Side-chain swaps in a minibinder against the DNA polymerase III chi subunit

The target is the chi subunit of DNA polymerase III from Pseudomonadota.

Target sequence: MARVQFYHNAENPLALACELAARAYASGRRVAVRVPGPAAARELDQLLWSFEPLLFVPHVMADAPLAARTPVVIGDAARTTRWPHAELLFNLADDIPPDFERFRMLVEIVGQSEAMKIPARARWAHYKQRELPLQAFDAVRREAL

Starting binder sequence: MTVDELIEEFEKNESMEAFDQVTAHILARFIRKYLEGKINHPRKVFSERIKNLRSIRKKYKDDKEVSELLTDLIKIAEKIRDKKKN

Modelled complex:
């Protein structure tokens, strides 16, 4: 059964995704990162190489060779509907990820803009109506709500 | 060897541990994206990735094929690092 965590109010959702992916990788977990489009995927790829230069976070696009053996994979919502991983799914896109229940944990990452918050409220309501295990954290204050 | 040929060799390699193979393959593709002008990163990022590659090469010092592939990739990465000012 998938657990759901919301990190909301993020000042920079892609930077938070990097931090969380790095922590997950360091603890031996595999991460699928779902972004809204190819521009966000390129930006996330850039950030993962450089946000902490001393830290190597192995990552590829989800359709790359050896993706199934790579700890962190990136895919945009329009192109990636099946993932090689089943542990952690990070969602930065506006819609509910297809088949997210196959993952042990869904991590919703939501920025401060209304454009991100409004669809995120709908997703929260959906997960709550389904009675999924659900936690929320304020990304600025790093507190459980 | 060209970076395209190195990518192919690491992808098909059967003698390296899985993590090392994936790492070498990822780093070769990263270098290719840079050479293609698709990405740009500070010199320090390249310095750190060269250290990663050298650490892998040390593990495979007795595997001539793997050592030579890694040496070729490291030389390409070093040329990139040495040209960068920042």
């Amino acid at each position: 059964m998938a657990r759901v965590q919301f990190y909301h109010n993020a000042e920079n959702p892609l930077a938070l995704a990097c931090e969380l992916a790095a922590r997950a990788y360091a603890s031996g977990r595999r991460v699928a990162v779902r972004v809204p489009g190819p521009a966000a995927a390129r930006e996330l790829d850039q950030l993962l190489w450089s946000f902490e230069p001393l830290l190597f976070v192995p990552h590829v696009m989800a359709d790359a060779p050896l993706a199934a053996r790579t700890p962190v994979v990136i895919g945009d919502a329009a192109r990636t509907t099946r993932w090689p991983h089943a542990e952690l799914l990070f969602n930065l896109a506006d819609d509910i990820p297809p088949d997210f229940e196959r993952f042990r944990m869904l991590v919703e990452i939501v920025g401060q803009s209304e454009a991100m918050k409004i669809p995120a409220r709908a997703r929260w309501a959906h997960y709550k109506q389904r009675e999924l295990p659900l936690q929320a954290f304020d990304a600025v204050r790093r507190e459980a709500l | 060897m060209t970076v395209d040929e190195l990518i192919e060799e690491f992808e098909k390699n059967e003698s390296m541990e899985a993590f090392d193979q994936v790492t070498a393959h990822i780093l070769a593709r990263f270098i290719r994206k840079y050479l293609e002008g698709k990405i740009n990163h500070p010199r320090k990022v390249f310095s750190e990735r060269i250290k990663n590659l050298r650490s892998i090469r040390k593990k495979y010092k007795d595997d001539k094929e793997v050592s030579e592939l890694l040496t070729d990739l490291i030389k390409i990465a070093e040329k990139i690092r040495d040209k960068k000012k920042n």

Every structure and binding outcome here comes from prediction, and none has been measured.

Step 1. The binder receives F19E and H41K. F19 in helix 2 rests against target Y25 and P58, while loop residue H41 hydrogen-bonds to target Q46 and touches W49. The pair is predicted to boost binding, and the result becomes the parent sequence, on which further swaps are made. The binder shifts, leaving E19 without a lasting contact, while K41 meets target P53 and hydrogen-bonds to the backbone of W49, E52 and L55. Lysine's reach may suit those carbonyls, though either swap could be responsible.

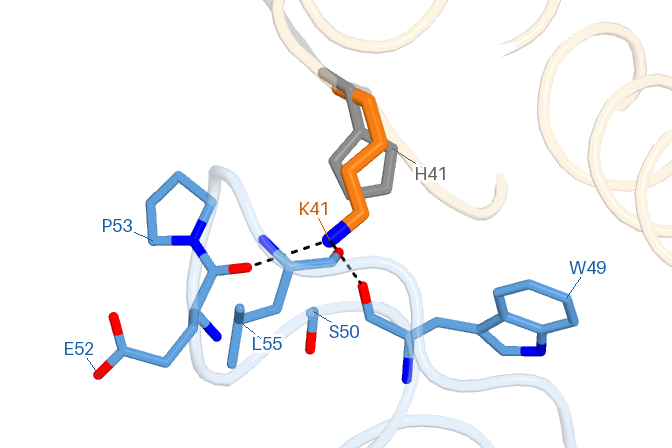
H41K near target W49, E52, P53 and L55, with the old binder overlaid on the new pose, the old side chain gray, the new one orange and target residues blue. The close-ups each come from a single predicted structure, whose polar contacts are dashed; the text follows the consensus of the predictions, so the two can differ.

Step 2. R49H changes a binder arginine in helix 3 that lies against target F56. Binding is predicted to diminish, so the parent sequence stays. H49 still touches F56, but a short, mostly neutral imidazole probably makes a poorer partner for that ring than a long, cationic arginine.

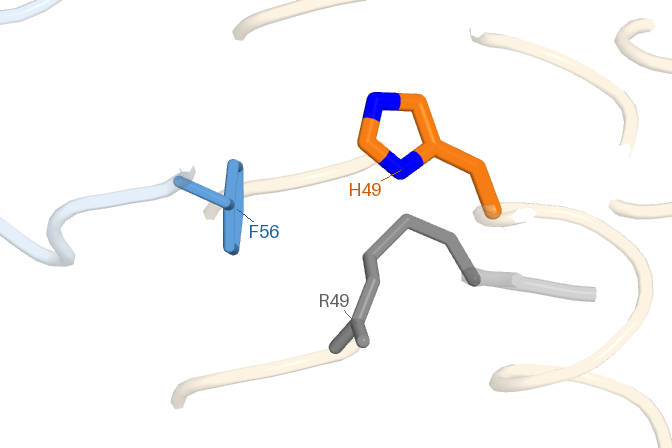
R49H beside target F56.

Step 3. F30T replaces a helix 2 phenylalanine that contacts target W49 and F56. This swap is predicted to diminish binding sharply and is dropped. No reliable model of the complex emerges. Threonine, small and polar, probably cannot cover the aromatic surface as phenylalanine does.

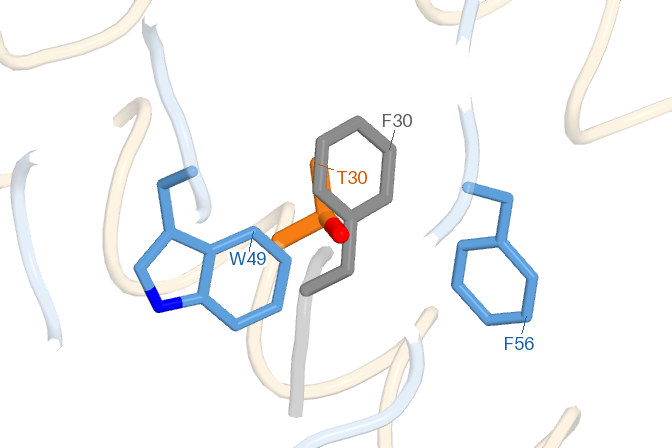
F30T with target W49 and F56.

Step 4. E11H and I39F come together. Binder E11 in helix 1 touches target P65, and loop residue I39 leans on target W49. The pair is predicted to diminish binding greatly, and neither is kept. The binder's placement becomes uncertain, so we cannot tell whether the lost acid, the bulkier loop residue or both are to blame.

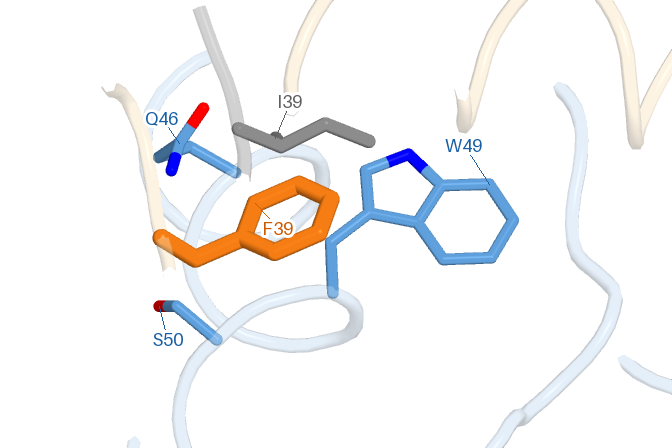
I39F near target Q46, W49 and S50.

Step 5. E11D shortens the binder side chain at target P65, and F30V replaces the ring at target W49 and F56. Again the changes are predicted to diminish binding steeply and are discarded. There is no trustworthy pose to inspect. Valine may, like threonine, be too small at position 30, but E11D confounds that reading.

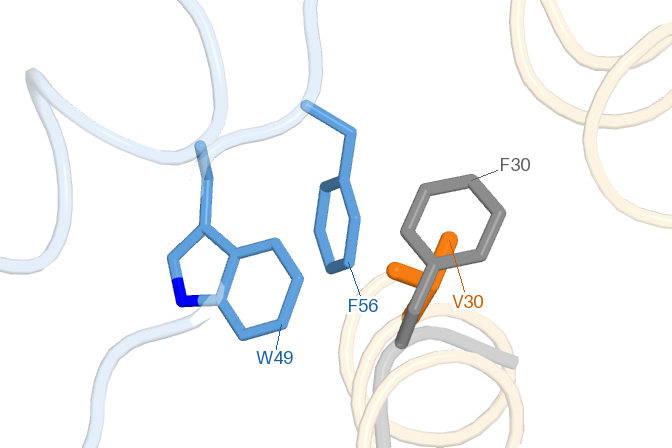
F30V with target W49 and F56.

Step 6. K41R alters the binder lysine that touches target P53 and bonds to the backbone of W49, E52 and L55. Predicted binding is essentially unchanged, and the parent sequence keeps lysine. R41 still touches P53 and hydrogen-bonds to the W49 and P53 backbone, suggesting that either long donor can serve this loop.

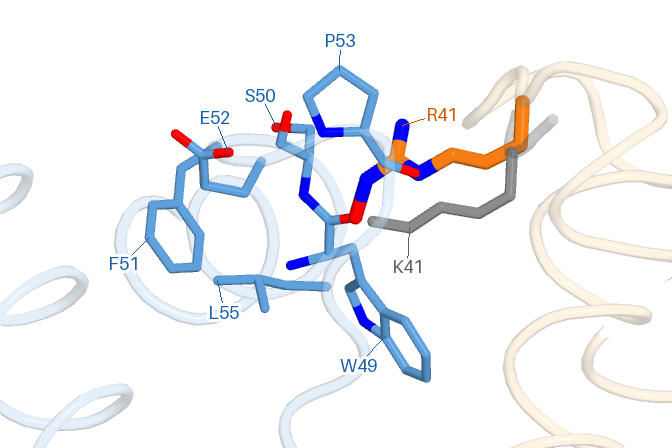
K41R beside target W49, E52, P53 and L55.

Step 7. This step combines E11N, Q21R and V45G. Binder E11 meets target P65, Q21 touches L66 and hydrogen-bonds to R69, and V45 sits against L54. The trio is predicted to diminish binding severely and is set aside. No dependable pose results. Arginine could repel target R69, and glycine could loosen helix 3, but these effects cannot be separated from that of E11N.

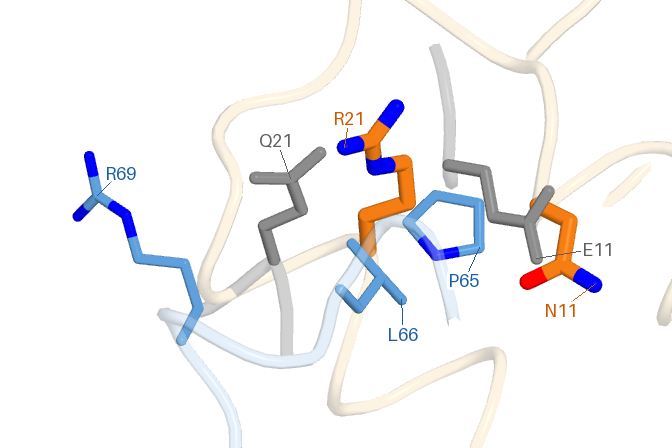
E11N and Q21R near target P65, L66 and R69.

Step 8. N52K swaps a helix 3 residue of the binder that has no stable contact with the target. The swap is predicted to boost binding and joins the parent sequence. K52 has no stable contact in this model either, so contacts do not explain the gain. Lysine's greater preference for helices is one possibility.

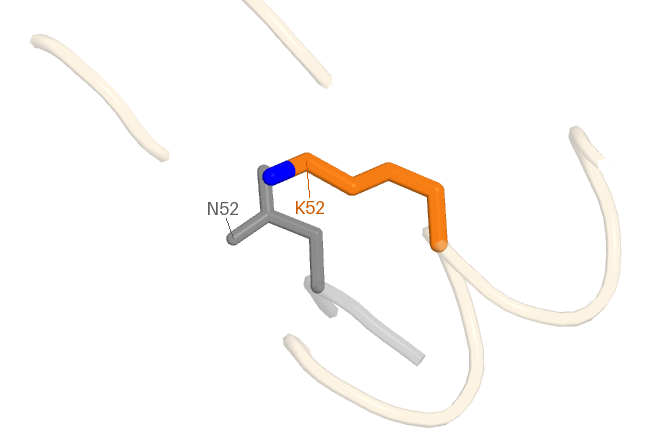
N52K, with no target residue near enough to draw.

Step 9. The swaps are K33D, I39V and K41Y. Binder K33 forms a salt bridge with target D45, both K33 and I39 touch W49, and K41 bonds to the W49 and E52 backbone. Together they are predicted to boost binding, and all three carry forward. Y41 lies against target W49, S50 and P53 and hydrogen-bonds to the backbone of the first two. V39 loses contact, and D33 sits near the like-charged D45. The tyrosine's broad surface may outweigh those costs, although it is not tested alone.

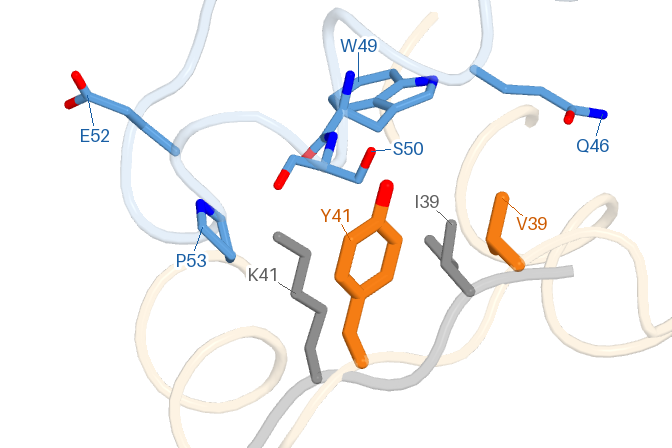
K41Y and I39V near target Q46, W49, S50 and P53.

Step 10. E17Y changes a binder loop residue that makes no persistent target contact. It is predicted to diminish binding, and glutamate stays. Y17 finds no partner either, leaving the loss unexplained by the interface.

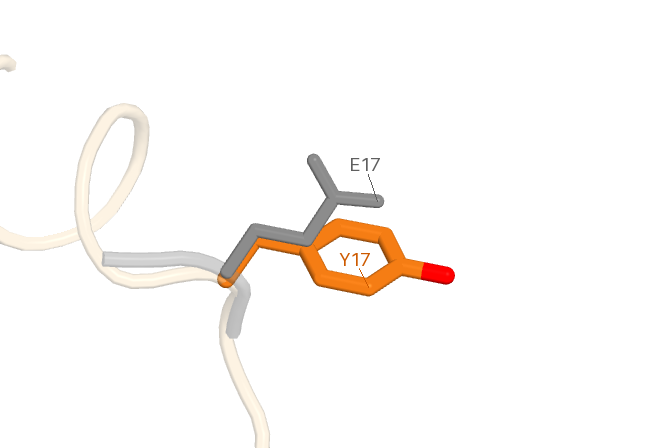
E17Y, with no target residue within drawing range.

Step 11. L27Q, F30Y and K44R alter binder residues that touch target F56, W49 and L54, respectively. The combination is predicted to diminish binding heavily and is abandoned. Q27 and Y30 now both meet W49, and R44 meets P53. Adding polar groups beside the target's aromatic rings may be costly, but no single swap can be blamed.

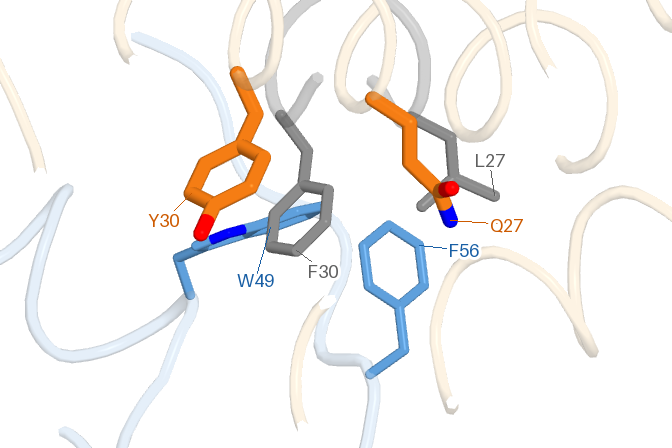
F30Y and L27Q with target W49 and F56.

Step 12. Y41R and E48V replace the binder tyrosine spanning target W49, S50 and P53, and a glutamate that grazes L54. They are predicted to diminish binding markedly, leaving the parent sequence intact. R41 keeps W49 and S50 but loses P53 and the S50 hydrogen bond, while V48 holds no contact. The lost ring may matter, as may valine's poor fit to a helix.

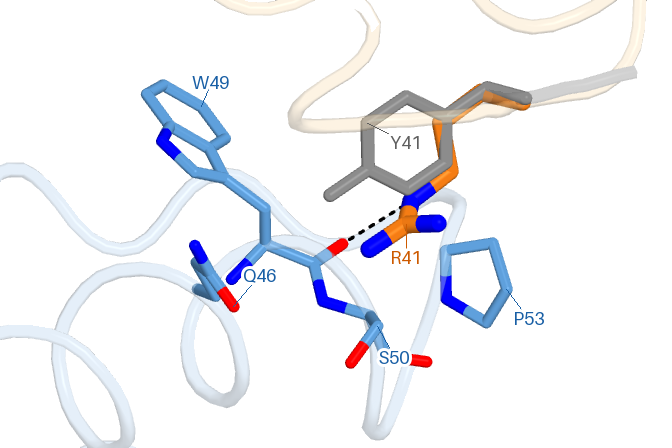
Y41R near target W49, S50 and P53.

Step 13. E11D now appears alone, at the binder residue resting on target P65. Removing this one methylene is predicted to diminish binding sharply, so E11 remains. D11 only brushes P65 and L66, and binder R49 loses a hydrogen bond to the target L55 backbone. Because the charge is preserved, glutamate's length or helix preference probably matters.

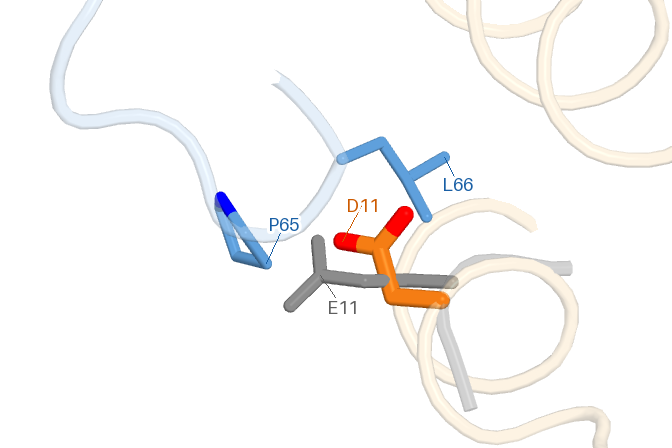
E11D beside target P65 and L66.

Step 14. I26G removes a helix 2 side chain that contacts target W49, F56, P58, H59 and V60. The swap is predicted to boost binding and enters the parent sequence. G26 only skims W49 and F56, but binder V22 gains target P58, R29 gains W49, and D33 hydrogen-bonds to W49. Isoleucine may have been propping the helix away from the target: a residue with many contacts can still be too large.

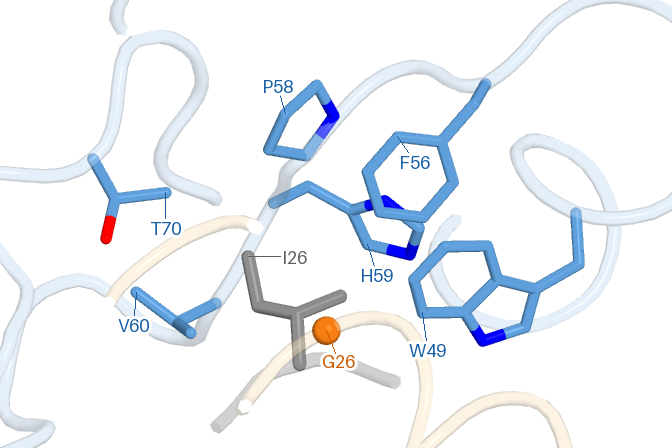
I26G with target W49, F56, P58, H59 and V60.

Step 15. V45I and E48Y both fall in helix 3, where binder V45 touches target P53 and E48 has no lasting contact. This pair is predicted to boost binding and is retained. I45 covers target S50 and P53, and Y48 covers P53 and L54. Binder R49 gains a hydrogen bond to the W49 backbone, while Y41 loses its backbone bonds. Larger side chains plausibly bury more of this nonpolar target loop, though their shares are unknown.

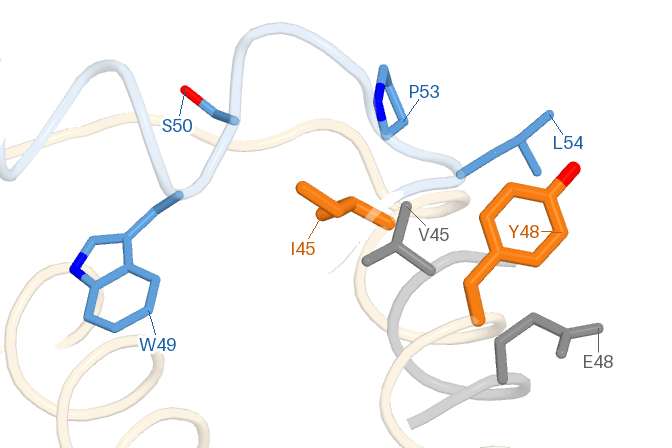
V45I and E48Y beside target S50, P53 and L54.

Step 16. D33L, R49H and K58N arrive together. Binder D33 hydrogen-bonds to target W49 near D45, R49 touches F56 and bonds to the backbone of W49, P53 and L55, and K58 has no regular partner. The set is predicted to diminish binding greatly and is not adopted. L33 rests on W49, N58 stays unengaged, and H49 merely grazes F56. Losing arginine's hydrogen bonds is a likely contributor.

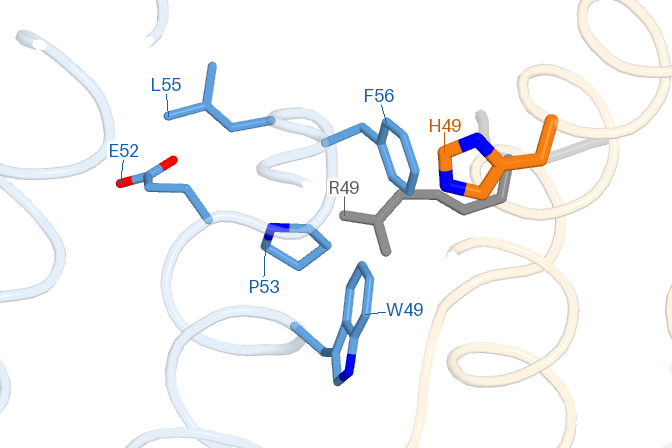
R49H near target W49, P53, L55 and F56.

Step 17. A18E changes a helix 2 alanine that touches target R69. Predicted binding holds about level, and alanine stays. E18 keeps the R69 contact and adds a salt bridge to target R30. An exposed ion pair may do little more than repay the cost of displacing water.

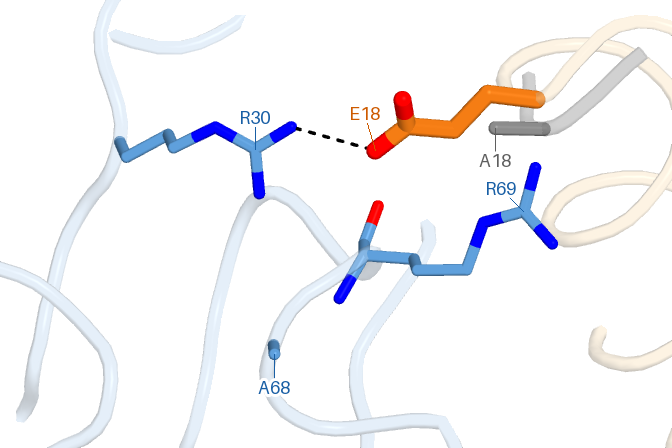
A18E with target R30 and R69.

Step 18. R49H is tried alone on the current parent sequence, where binder R49 meets target F56 and the backbone of W49, P53 and L55. It is predicted to diminish binding steeply and is discarded. H49 retains F56 and the W49 bond but loses the other bonds, and contacts along helix 2 rearrange. Histidine appears unable to span the loop as arginine does.

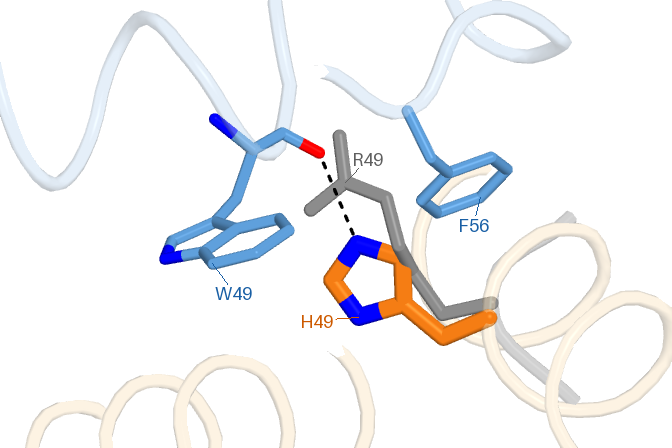
R49H near target W49 and F56, with the old binder overlaid on the new pose.

Step 19. D33L accompanies R49H, replacing the binder's hydrogen-bond partner for target W49 along with the arginine at F56 and the neighboring backbone. The pair is predicted to diminish binding, so the parent sequence stands. L33 touches target Q46 and W49, while H49 touches F56 without backbone bonds. The loss is milder than with R49H alone, hinting that leucine compensates, perhaps by removing the charge near D45. However, step 16 shows no such relief with K58N also present.

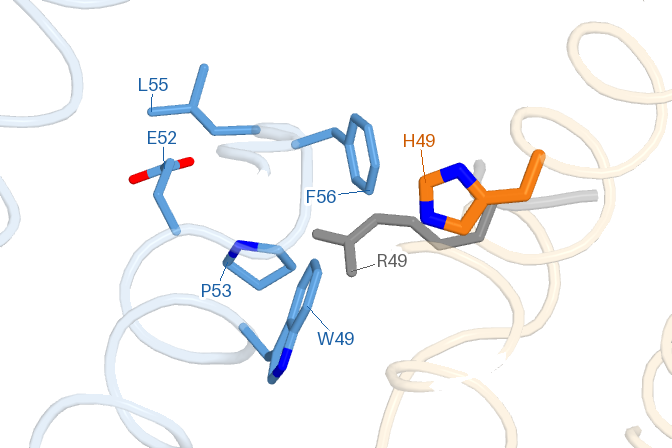
R49H with target W49, P53, L55 and F56.

The best design overall is the parent sequence established in step 15. It carries F19E, I26G, K33D, I39V, H41Y, V45I, E48Y and N52K, has a confidently modelled interface, and is predicted to bind far better than the starting binder.

Final binder sequence: MTVDELIEEFEKNESMEAEDQVTAHGLARFIRDYLEGKVNYPRKIFSYRIKKLRSIRKKYKDDKEVSELLTDLIKIAEKIRDKKKN

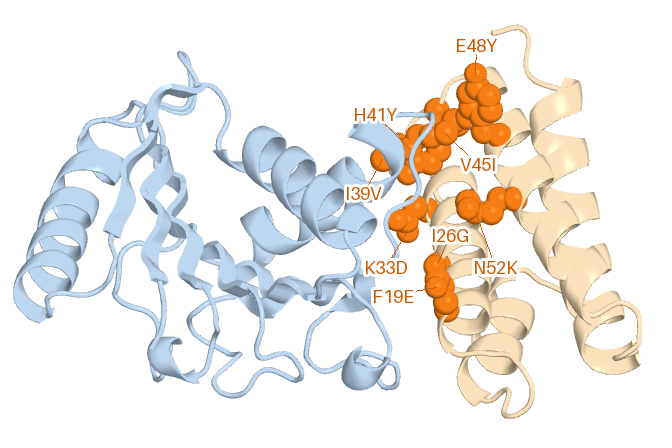
The final complex, with the target pale blue, the binder pale orange and side chains that differ from the start shown as orange spheres.

The predictions favor a binder that covers target W49 and F56 and follows the loop between them. Binder F30 and L27 supply nonpolar surfaces for those rings, while R49 lies against F56 and donates hydrogen bonds to the loop backbone. Glycine is preferred to isoleucine at 26, apparently letting neighbors such as R29 reach W49. Y41, I45 and Y48 provide bulky cover for target S50, P53 and L54, although each arrives with other swaps. Lysine is favored over asparagine at 52 and touches F56 in the final model. At the other end, binder E11 meets target P65 and L66, Q21 hydrogen-bonds to R69, and V22 rests against P58, R69 and T70.

The clearest things to avoid are threonine at binder position 30, histidine at 49, aspartate at 11 and, away from the interface, tyrosine at 17. Salt bridges appear less decisive, since adding one to target R30 leaves predicted binding level. Overall, the models favor side chains sized to fit the target's aromatic and proline-rich surface, with a long hydrogen-bond donor for its exposed backbone.